Client: The target is an ASCH domain-containing protein from Cytophagaceae, possibly just one domain of it.

Target sequence: MTLGFRTKWGKPPRPTEFEEKILDGRKKHTLREDPKDRWKAGNSIQFVVGNRTKDRRQFATGECTATQSVYLYTEIDSGRIGIQVNGRTLNRQAIELFVLNDGFDSLVEFDNWFRPLIENAPGKLLIRKLIHWTNLRY

Starting minibinder: QSLRELMSRAERRAAREVLGQGPKDDDELERLFREYRREHPDIDRATFQLAYNWALILRKLPPEERERILR

Predicted structure:
Amino acid sequence: MTLGFRTKWGKPPRPTEFEEKILDGRKKHTLREDPKDRWKAGNSIQFVVGNRTKDRRQFATGECTATQSVYLYTEIDSGRIGIQVNGRTLNRQAIELFVLNDGFDSLVEFDNWFRPLIENAPGKLLIRKLIHWTNLRY
Amino acid sequence: QSLRELMSRAERRAAREVLGQGPKDDDELERLFREYRREHPDIDRATFQLAYNWALILRKLPPEERERILR
Repeated sequence: MTLGFRTKWGKPPRPTEFEEKILDGRKKHTLREDPKDRWKAGNSIQFVVGNRTKDRRQFATGECTATQSVYLYTEIDSGRIGIQVNGRTLNRQAIELFVLNDGFDSLVEFDNWFRPLIENAPGKLLIRKLIHWTNLRY
Repeated sequence: QSLRELMSRAERRAAREVLGQGPKDDDELERLFREYRREHPDIDRATFQLAYNWALILRKLPPEERERILR
């Protein structure tokens, strides 16, 4: 199964470094829509940049080692992004680790990426599959 | 996956209360959480928060579908 990764993002656009982070083990997972529940442990992964473009390039292969259900939302009291994984709410320290393991340099970068998606989602609740390719589990 | 399968039992129960009360702002939602927790002391803030997010989805559905999901 193919996982495409953006190479640039933000305003102004900056390198995501997701390819480098996947190859050196810093990026351990990704959040994807999976409404048909297609992602399962044992699925092969083709890691790609430039997916659906003329510059498409596969840079690695791997295996989905696990999937977890993730909800992203905005905490009413703090305005910060909250994360629930498999029905368990992550505390602030666990959120900081989650962000780094998803390949973001900081909570600010993660917030900039996901907050618009959360705010535009039905019920302001972003529903995602966490796709793992390491032994990390939440 | 159906909306019912995506929700926990605790979230479904709390979402019914949120729909019924119709909190208008964050202060009313916070007050409702405090009141709800007096009768449901094991609920945590995050579970109630998600129940609110579910209620925002459910209120846009036909009433018969809401009841089917929350039953």

Consultant: The structures, and every verdict on whether a mutation helps, harms or maintains binding, are computed rather than measured.

Client: The first step is Y52F, in helix 3 of the binder, where Tyr52 only grazes the target's Ile76. What happens?

Consultant: Predicted affinity falls. Phe52 keeps no regular contact with the target. Despite a few new contacts elsewhere, the binder's Arg45 loses its salt bridge to the target's Asp77, and the binder's Asp26 comes near that same negative charge. Removing the hydroxyl may shift how the binder sits.

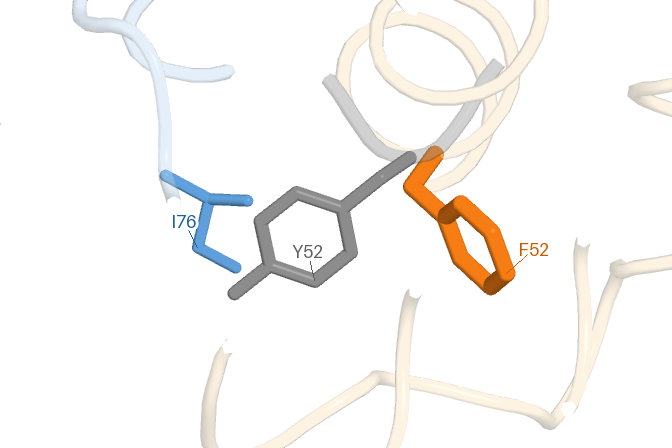
Y52F near the target's Ile76, with the old side chain in gray, the new one in orange and the target in blue. Each close-up shows one of several predicted models, with close polar atoms joined by dashes; the discussion ignores those that don't recur across predictions.

Client: Back on the starting design, what about R31A? Arg31, in helix 2, has no lasting contact with the target.

Consultant: The predicted effect is strongly negative. Ala31 makes no contact either, but the binder's Gln49 loses its hydrogen bond to the backbone of the target's Thr74. Arg31 may help support the binder's fold, though the contacts don't establish that.

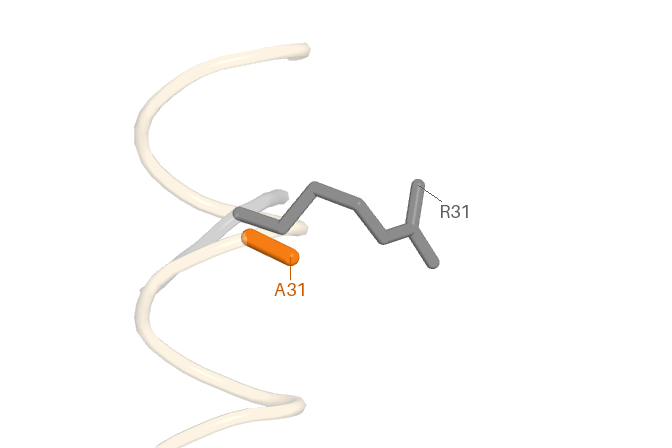
R31A, with no target residue close enough to draw.

Client: Next is W54Y. Trp54, in helix 3, lies against the target's Tyr71, Leu125 and Ile127.

Consultant: That variant is predicted to bind far worse, and it has no reliable placement on the target. Those strand residues form a largely hydrophobic patch, where tyrosine's hydroxyl may be hard to accommodate.

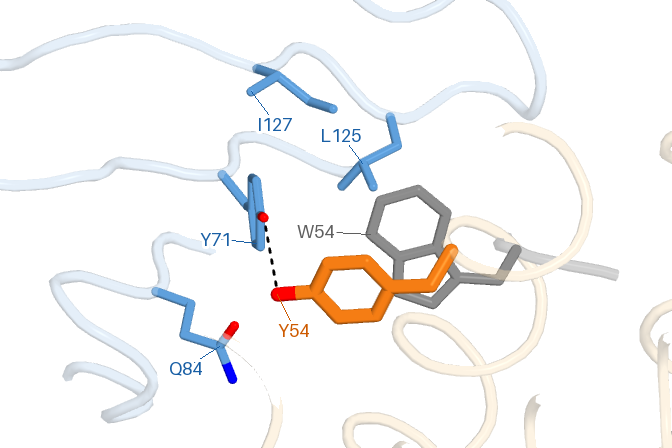
W54Y beside the target's Tyr71, Gln84, Leu125 and Ile127.

Client: And D25S? Asp25 sits in the loop before helix 2, without a persistent target contact.

Consultant: Predicted affinity is much lower. Ser25 doesn't engage the target, and again the hydrogen bond from the binder's Gln49 to the target's Thr74 disappears. The effect looks indirect, and its cause is unclear.

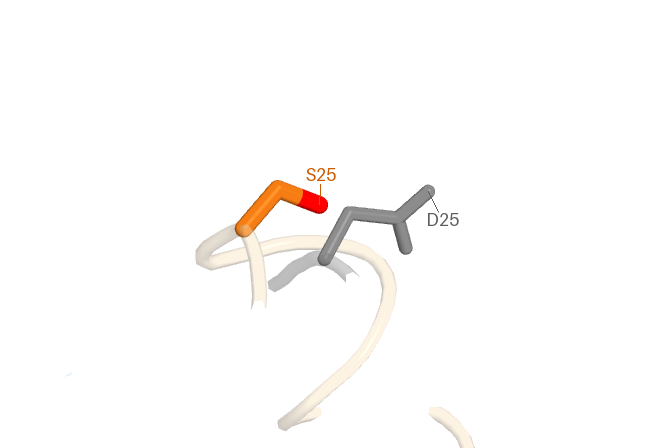
D25S, with no target residue within drawing range.

Client: What does Y52V do, replacing the tyrosine that brushes the target's Ile76?

Consultant: It is predicted to weaken binding greatly. Val52 has no regular target contact. Valine is small and branches next to the backbone, which suits helices poorly, so it may fail to supply structural support that the ring gives.

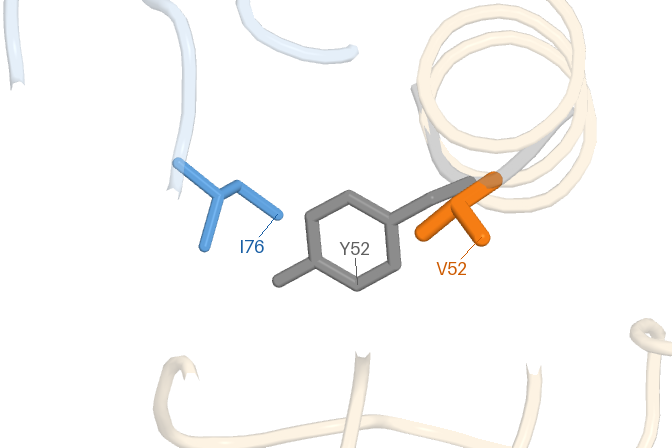
Y52V near the target's Ile76.

Client: Then Q49T, in helix 3. Gln49 rests against the target's Tyr73 and Ile76, and hydrogen-bonds to the backbone of Thr74 and Ile76.

Consultant: Predicted affinity drops sharply, and no dependable bound arrangement emerges. Threonine is polar, but its hydroxyl stays close to the helix and probably cannot reach the target's exposed backbone.

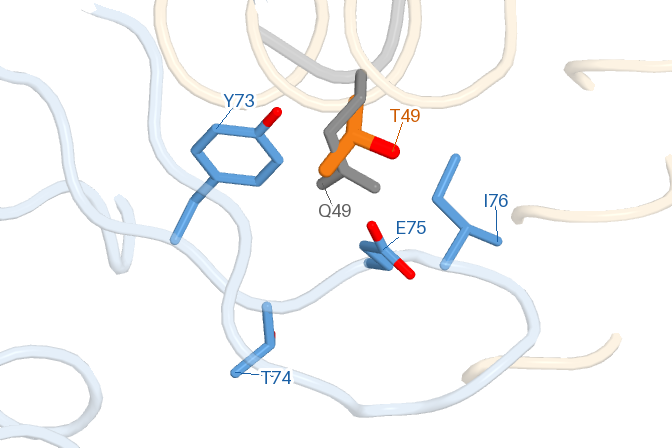
Q49T beside the target's Tyr73, Thr74, Glu75 and Ile76.

Client: How about Y52L, at the same tyrosine on the edge of the target's Ile76?

Consultant: The predicted effect is again strongly negative. Leu52 doesn't stay in touch with the target, though the binder's Asp26 now meets the target's Asp77, an unfavorable pairing of charges. Leucine suits helices, so helix preference alone can't explain this position. Phenylalanine does the least harm, suggesting that the ring matters and the hydroxyl adds something.

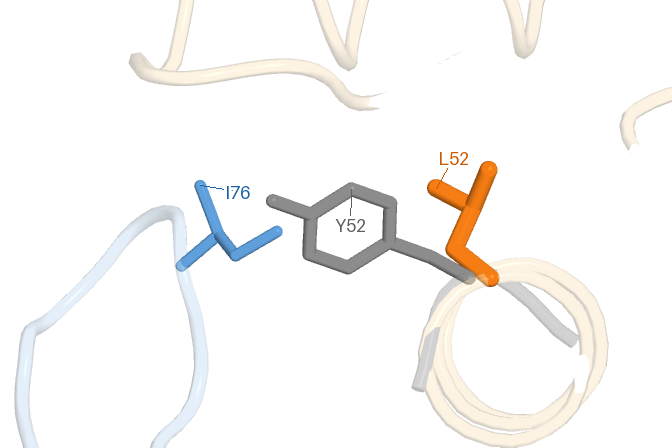
Y52L near the target's Ile76.

Client: W54M changes the tryptophan that covers the target's Tyr71, Leu125 and Ile127. How does it fare?

Consultant: It is predicted to bind much worse, and where it would sit is uncertain. Methionine is hydrophobic but slim and flexible, so the patch may need a broad, flat surface as well.

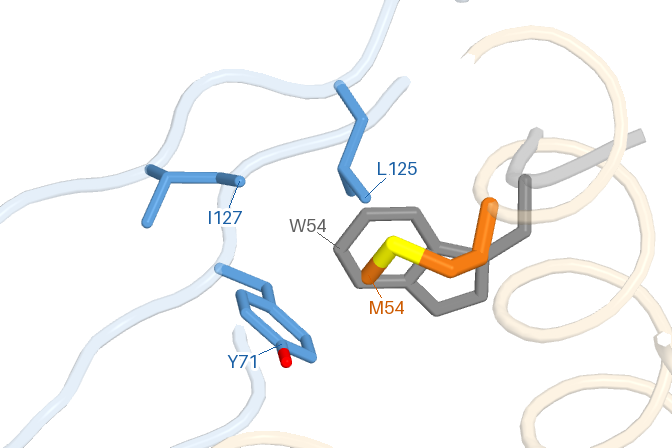
W54M beside the target's Tyr71, Leu125 and Ile127.

Client: Now Q49Y, replacing the glutamine that bonds to the backbone of the target's Thr74 and Ile76.

Consultant: Predicted affinity falls steeply, with no trustworthy model of the complex. A bulky, rigid ring probably cannot fit between the target's Tyr73 and Ile76 while presenting a polar group to the backbone.

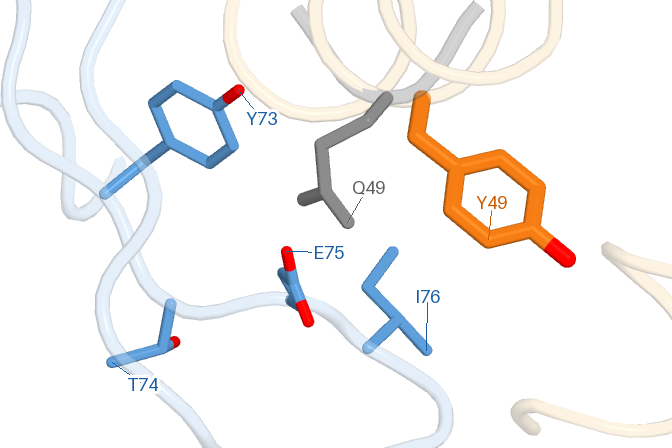
Q49Y beside the target's Tyr73, Thr74, Glu75 and Ile76.

Client: What about L6K? Leu6, in a loop near the binder's N-terminus, makes a backbone hydrogen bond with the target's Tyr71.

Consultant: Predicted affinity rises, making this the best design so far. Lys6 keeps the hydrogen bond and also touches the target's Ile127. Its long carbon chain may lie along the hydrophobic patch while the charged tip stays in water.

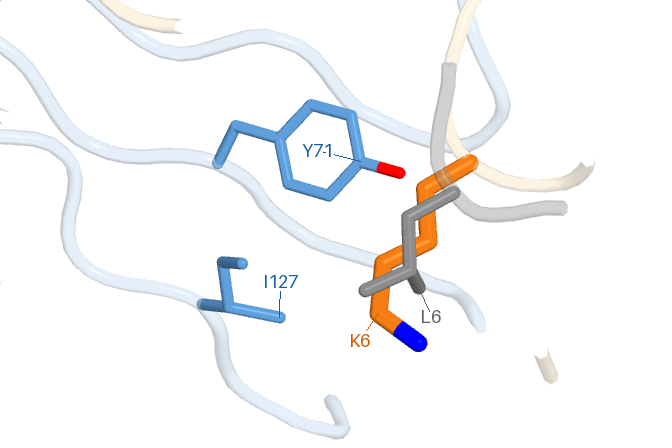
L6K beside the target's Tyr71 and Ile127.

Client: With Lys6 carried forward, the next step is W54F, at the tryptophan over the target's Tyr71, Leu125 and Ile127.

Consultant: Predicted affinity is about the same, so the best design so far keeps tryptophan. Phe54 holds on to the target's Tyr71 and Leu125 but not Ile127. Given the tyrosine and methionine results, the requirement seems to be an aromatic ring without a hydroxyl, although those were tried without Lys6.

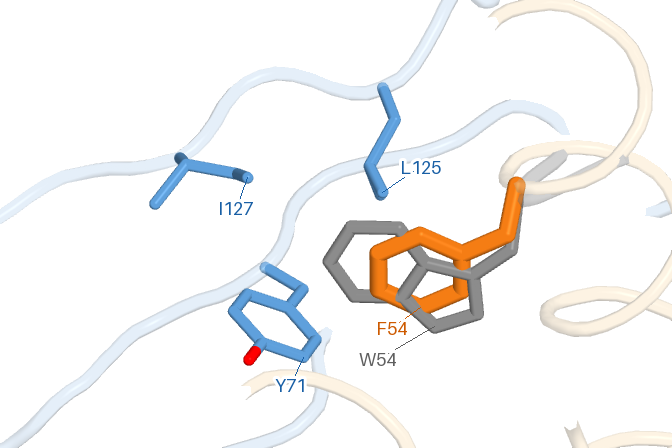
W54F beside the target's Tyr71, Leu125 and Ile127.

Client: And N53P? Asn53, in helix 3, hydrogen-bonds to the backbone of the target's Gly123 and Lys124 and touches Leu125.

Consultant: The mutation is predicted to weaken binding severely, leaving no credible bound position. Proline has no polar side chain to offer that target loop, and it probably kinks the helix carrying most of the interface.

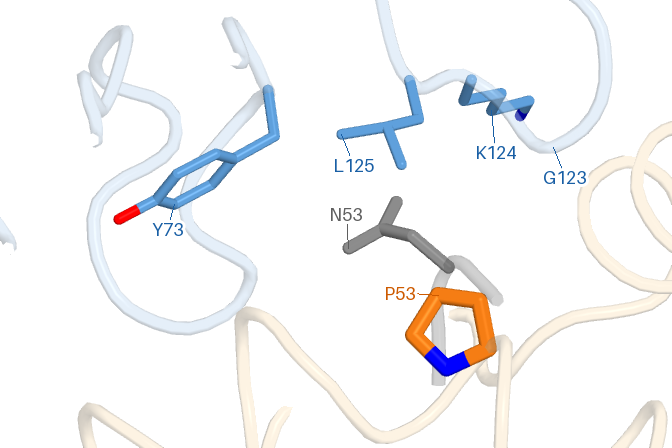
N53P laid onto the earlier design's pose, beside the target's Tyr73, Gly123, Lys124 and Leu125.

Client: Next comes A46I. Ala46, early in helix 3, sits against the target's Thr89.

Consultant: Predicted affinity is lower. Ile46 reaches the target's Tyr73 and Glu75 as well as Thr89, and the binder's Ile57 gains Leu125. However, the binder's Lys6, Gln49 and Leu50 lose touch with the target's Ile127, Tyr73 and Gln84, respectively. The extra bulk may lever the helix out of position, so new local contacts come at a cost elsewhere.

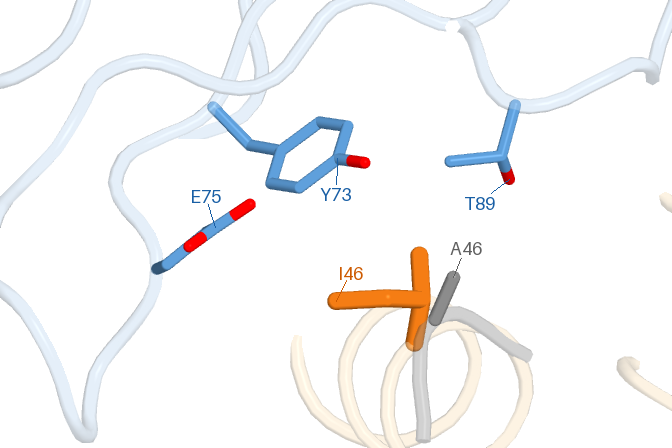
A46I beside the target's Tyr73, Glu75 and Thr89.

Client: What if that alanine next to the target's Thr89 becomes leucine, A46L?

Consultant: The predicted effect is strongly negative, and the binder finds no convincing placement. Both larger side chains do worse than alanine, which suggests that the helix approaches the target too closely here to leave them room.

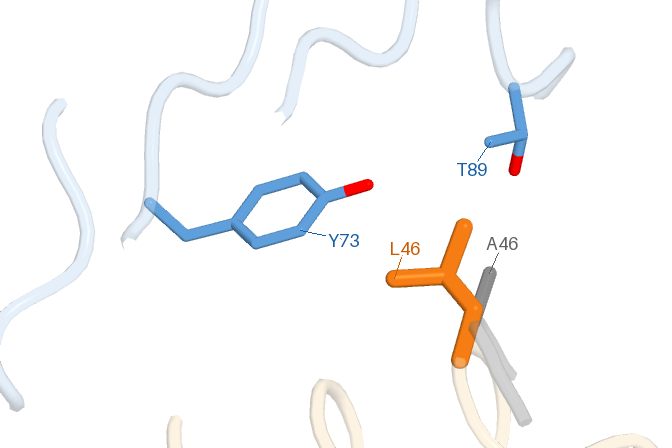
A46L beside the target's Tyr73 and Thr89.

Client: Then there is E30K, in helix 2, where Glu30 has no consistent target contact.

Consultant: This is predicted to strengthen binding, and it joins Lys6 in the best design so far. Lys30 touches the target's Ile76 and Asp77. Replacing a negative charge with a positive one near that aspartate probably helps, although no salt bridge appears. The binder's Leu50 and Leu56 gain the target's Tyr71 and Lys124, respectively, while its Lys6 loses the bond to Tyr71 and its Asp26 leaves Ile76.

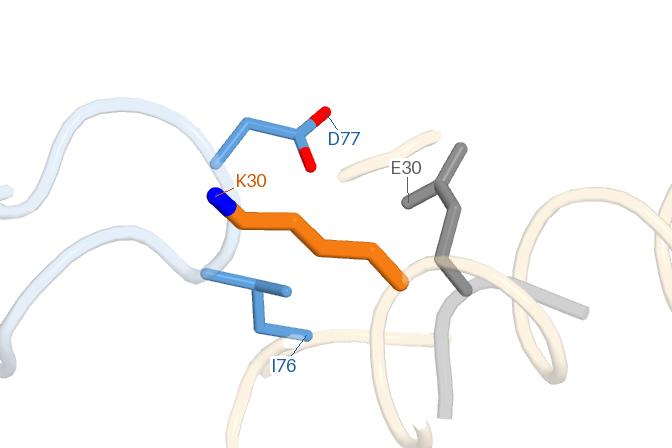
E30K beside the target's Ile76 and Asp77.

Client: On that design, how does L50H do? Leu50, in helix 3, now nestles against the target's Tyr71, Tyr73 and Gln84.

Consultant: Predicted affinity is far lower, and the complex cannot be modelled with confidence. Histidine likely buries polar nitrogens against the tyrosine rings, where leucine offers a well-fitting nonpolar surface.

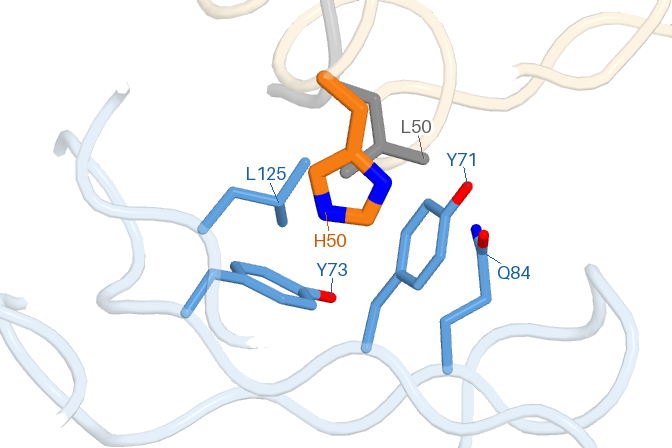
L50H beside the target's Tyr71, Tyr73, Gln84 and Leu125.

Client: This step combines L29I, Q49L, Y52F and L56P. Beforehand, the binder's Leu29 and Tyr52 touch the target's Ile76, and its Leu56 touches Gly123 and Lys124. Gln49 lies against the target's Tyr73, Glu75 and Ile76, with its backbone bonds to Thr74 and Ile76.

Consultant: The combination is predicted to bind far worse, with no well-defined bound arrangement. Pro56 could distort helix 3, Leu49 has no side-chain group for hydrogen bonding, and Y52F was already unfavorable on the starting design. The blame can't be assigned to one mutation, and little can be learned about L29I.

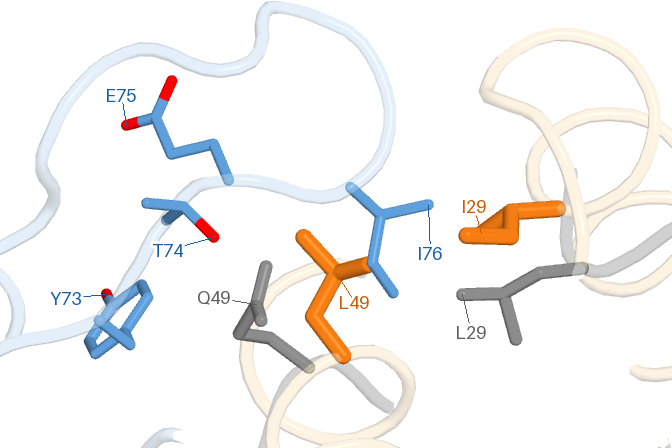
Q49L and L29I laid onto the earlier design's pose, beside the target's Tyr73, Thr74, Glu75 and Ile76.

Client: What about K6L, D25S, Q49D and N53S together? The binder's Lys6 touches the target's Ile127, and its Asp25 has no regular partner. Gln49 bonds to the backbone of the target's Thr74 and Ile76, and Asn53 to that of Gly123 and Lys124.

Consultant: Predicted affinity is higher, so this becomes the best design so far, retaining Lys30. Leu6 regains the backbone bond with the target's Tyr71, and Ser25 stays out of contact. Asp49 lies against the target's Tyr73 and Glu75 and bonds to the backbone of Ile76. Ser53 bonds to the backbone of the target's Gly123 and still touches Leu125.

In helix 2, the binder's Leu29 leaves the target's Ile76, but Arg34 now touches it, bonds to its backbone and forms a salt bridge with the target's Asp77. Shorter polar side chains might let the binder settle differently, but no single mutation can take the credit. D25S alone was strongly unfavorable on the starting design, so context evidently matters.

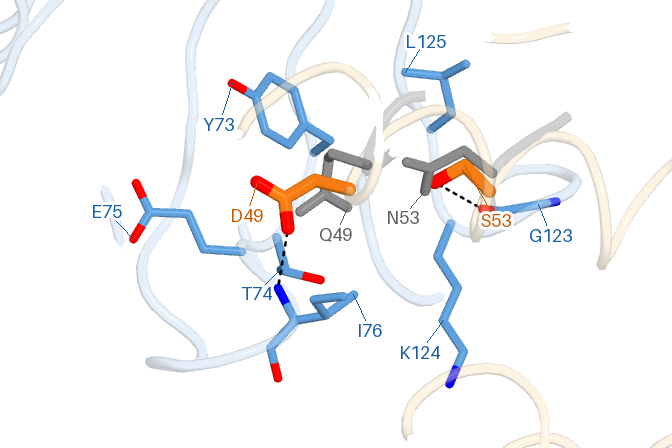
Q49D and N53S beside the target's Tyr73 to Ile76 and Gly123 to Leu125.

Client: From there, what does L50T do to the leucine against the target's Tyr71, Tyr73 and Gln84?

Consultant: Predicted affinity falls, so leucine stays. Thr50 touches only the target's Tyr73. As with histidine, a more polar side chain seems ill suited here, and threonine is probably also too short to span the site.

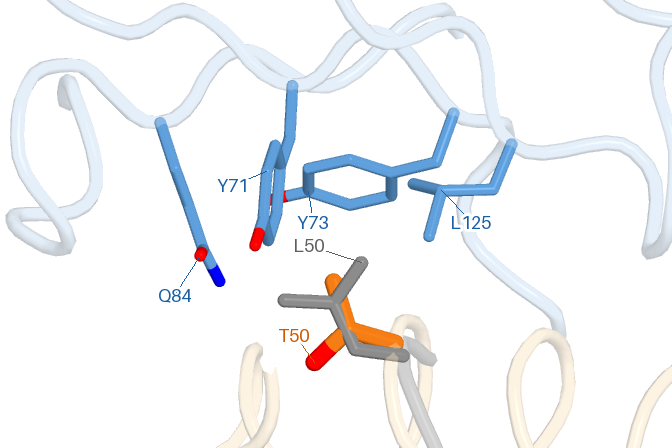
L50T beside the target's Tyr71, Tyr73, Gln84 and Leu125.

Client: Which design comes out best overall?

Consultant: It carries D25S, E30K, Q49D and N53S, with position 6 back to leucine. It is predicted to bind far better than the starting design, and its interface is modelled with confidence.

Final sequence: QSLRELMSRAERRAAREVLGQGPKSDDELKRLFREYRREHPDIDRATFDLAYSWALILRKLPPEERERILR

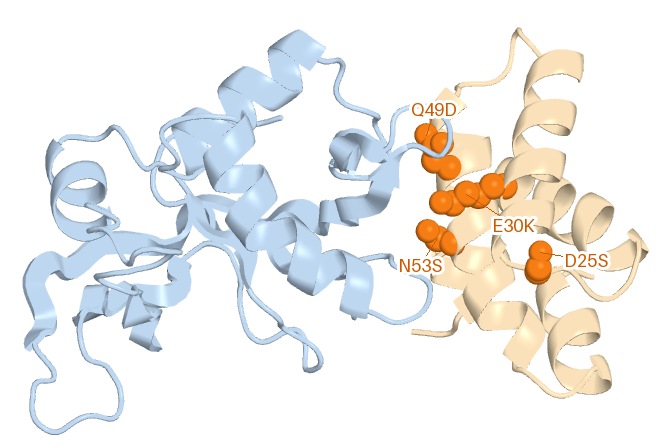
The whole final complex, with the target in pale blue, the binder in pale orange and side chains that differ from the start as orange spheres.

Client: So what does this target want from a binder?

Consultant: The predictions favor an intact helix 3 with a nonpolar center. Leucine at binder position 50 covers the target's Tyr71, Tyr73 and Gln84, and tryptophan or phenylalanine at 54 covers Tyr71 and Leu125. The binder's Leu56 and Ile57 rest along the target's loop from Pro122 to Lys124, and its Tyr52 lies by Ile76. Position 46 does best as a small alanine against the target's Thr89, to which the binder's Asp44 also hydrogen-bonds.

They also favor polar groups that can reach the target's backbone: glutamine or aspartate at 49 for Ile76, and asparagine or serine at 53 for Gly123, with the shorter pair seen only in combination. Leucine or lysine can serve at 6, near the target's Tyr71. Positive charge on helix 2 appears to suit the target's Asp77. Lys30 brings a predicted gain, though in the final model the salt bridges come from the binder's Arg34 and Arg37.

The predictions argue against proline in helix 3, bulk at 46, threonine or tyrosine at 49, polar residues at 50, and tyrosine or methionine at 54. They also caution against replacing Tyr52 or Arg31, or changing Asp25 on its own, since residues with little or no target contact can still matter.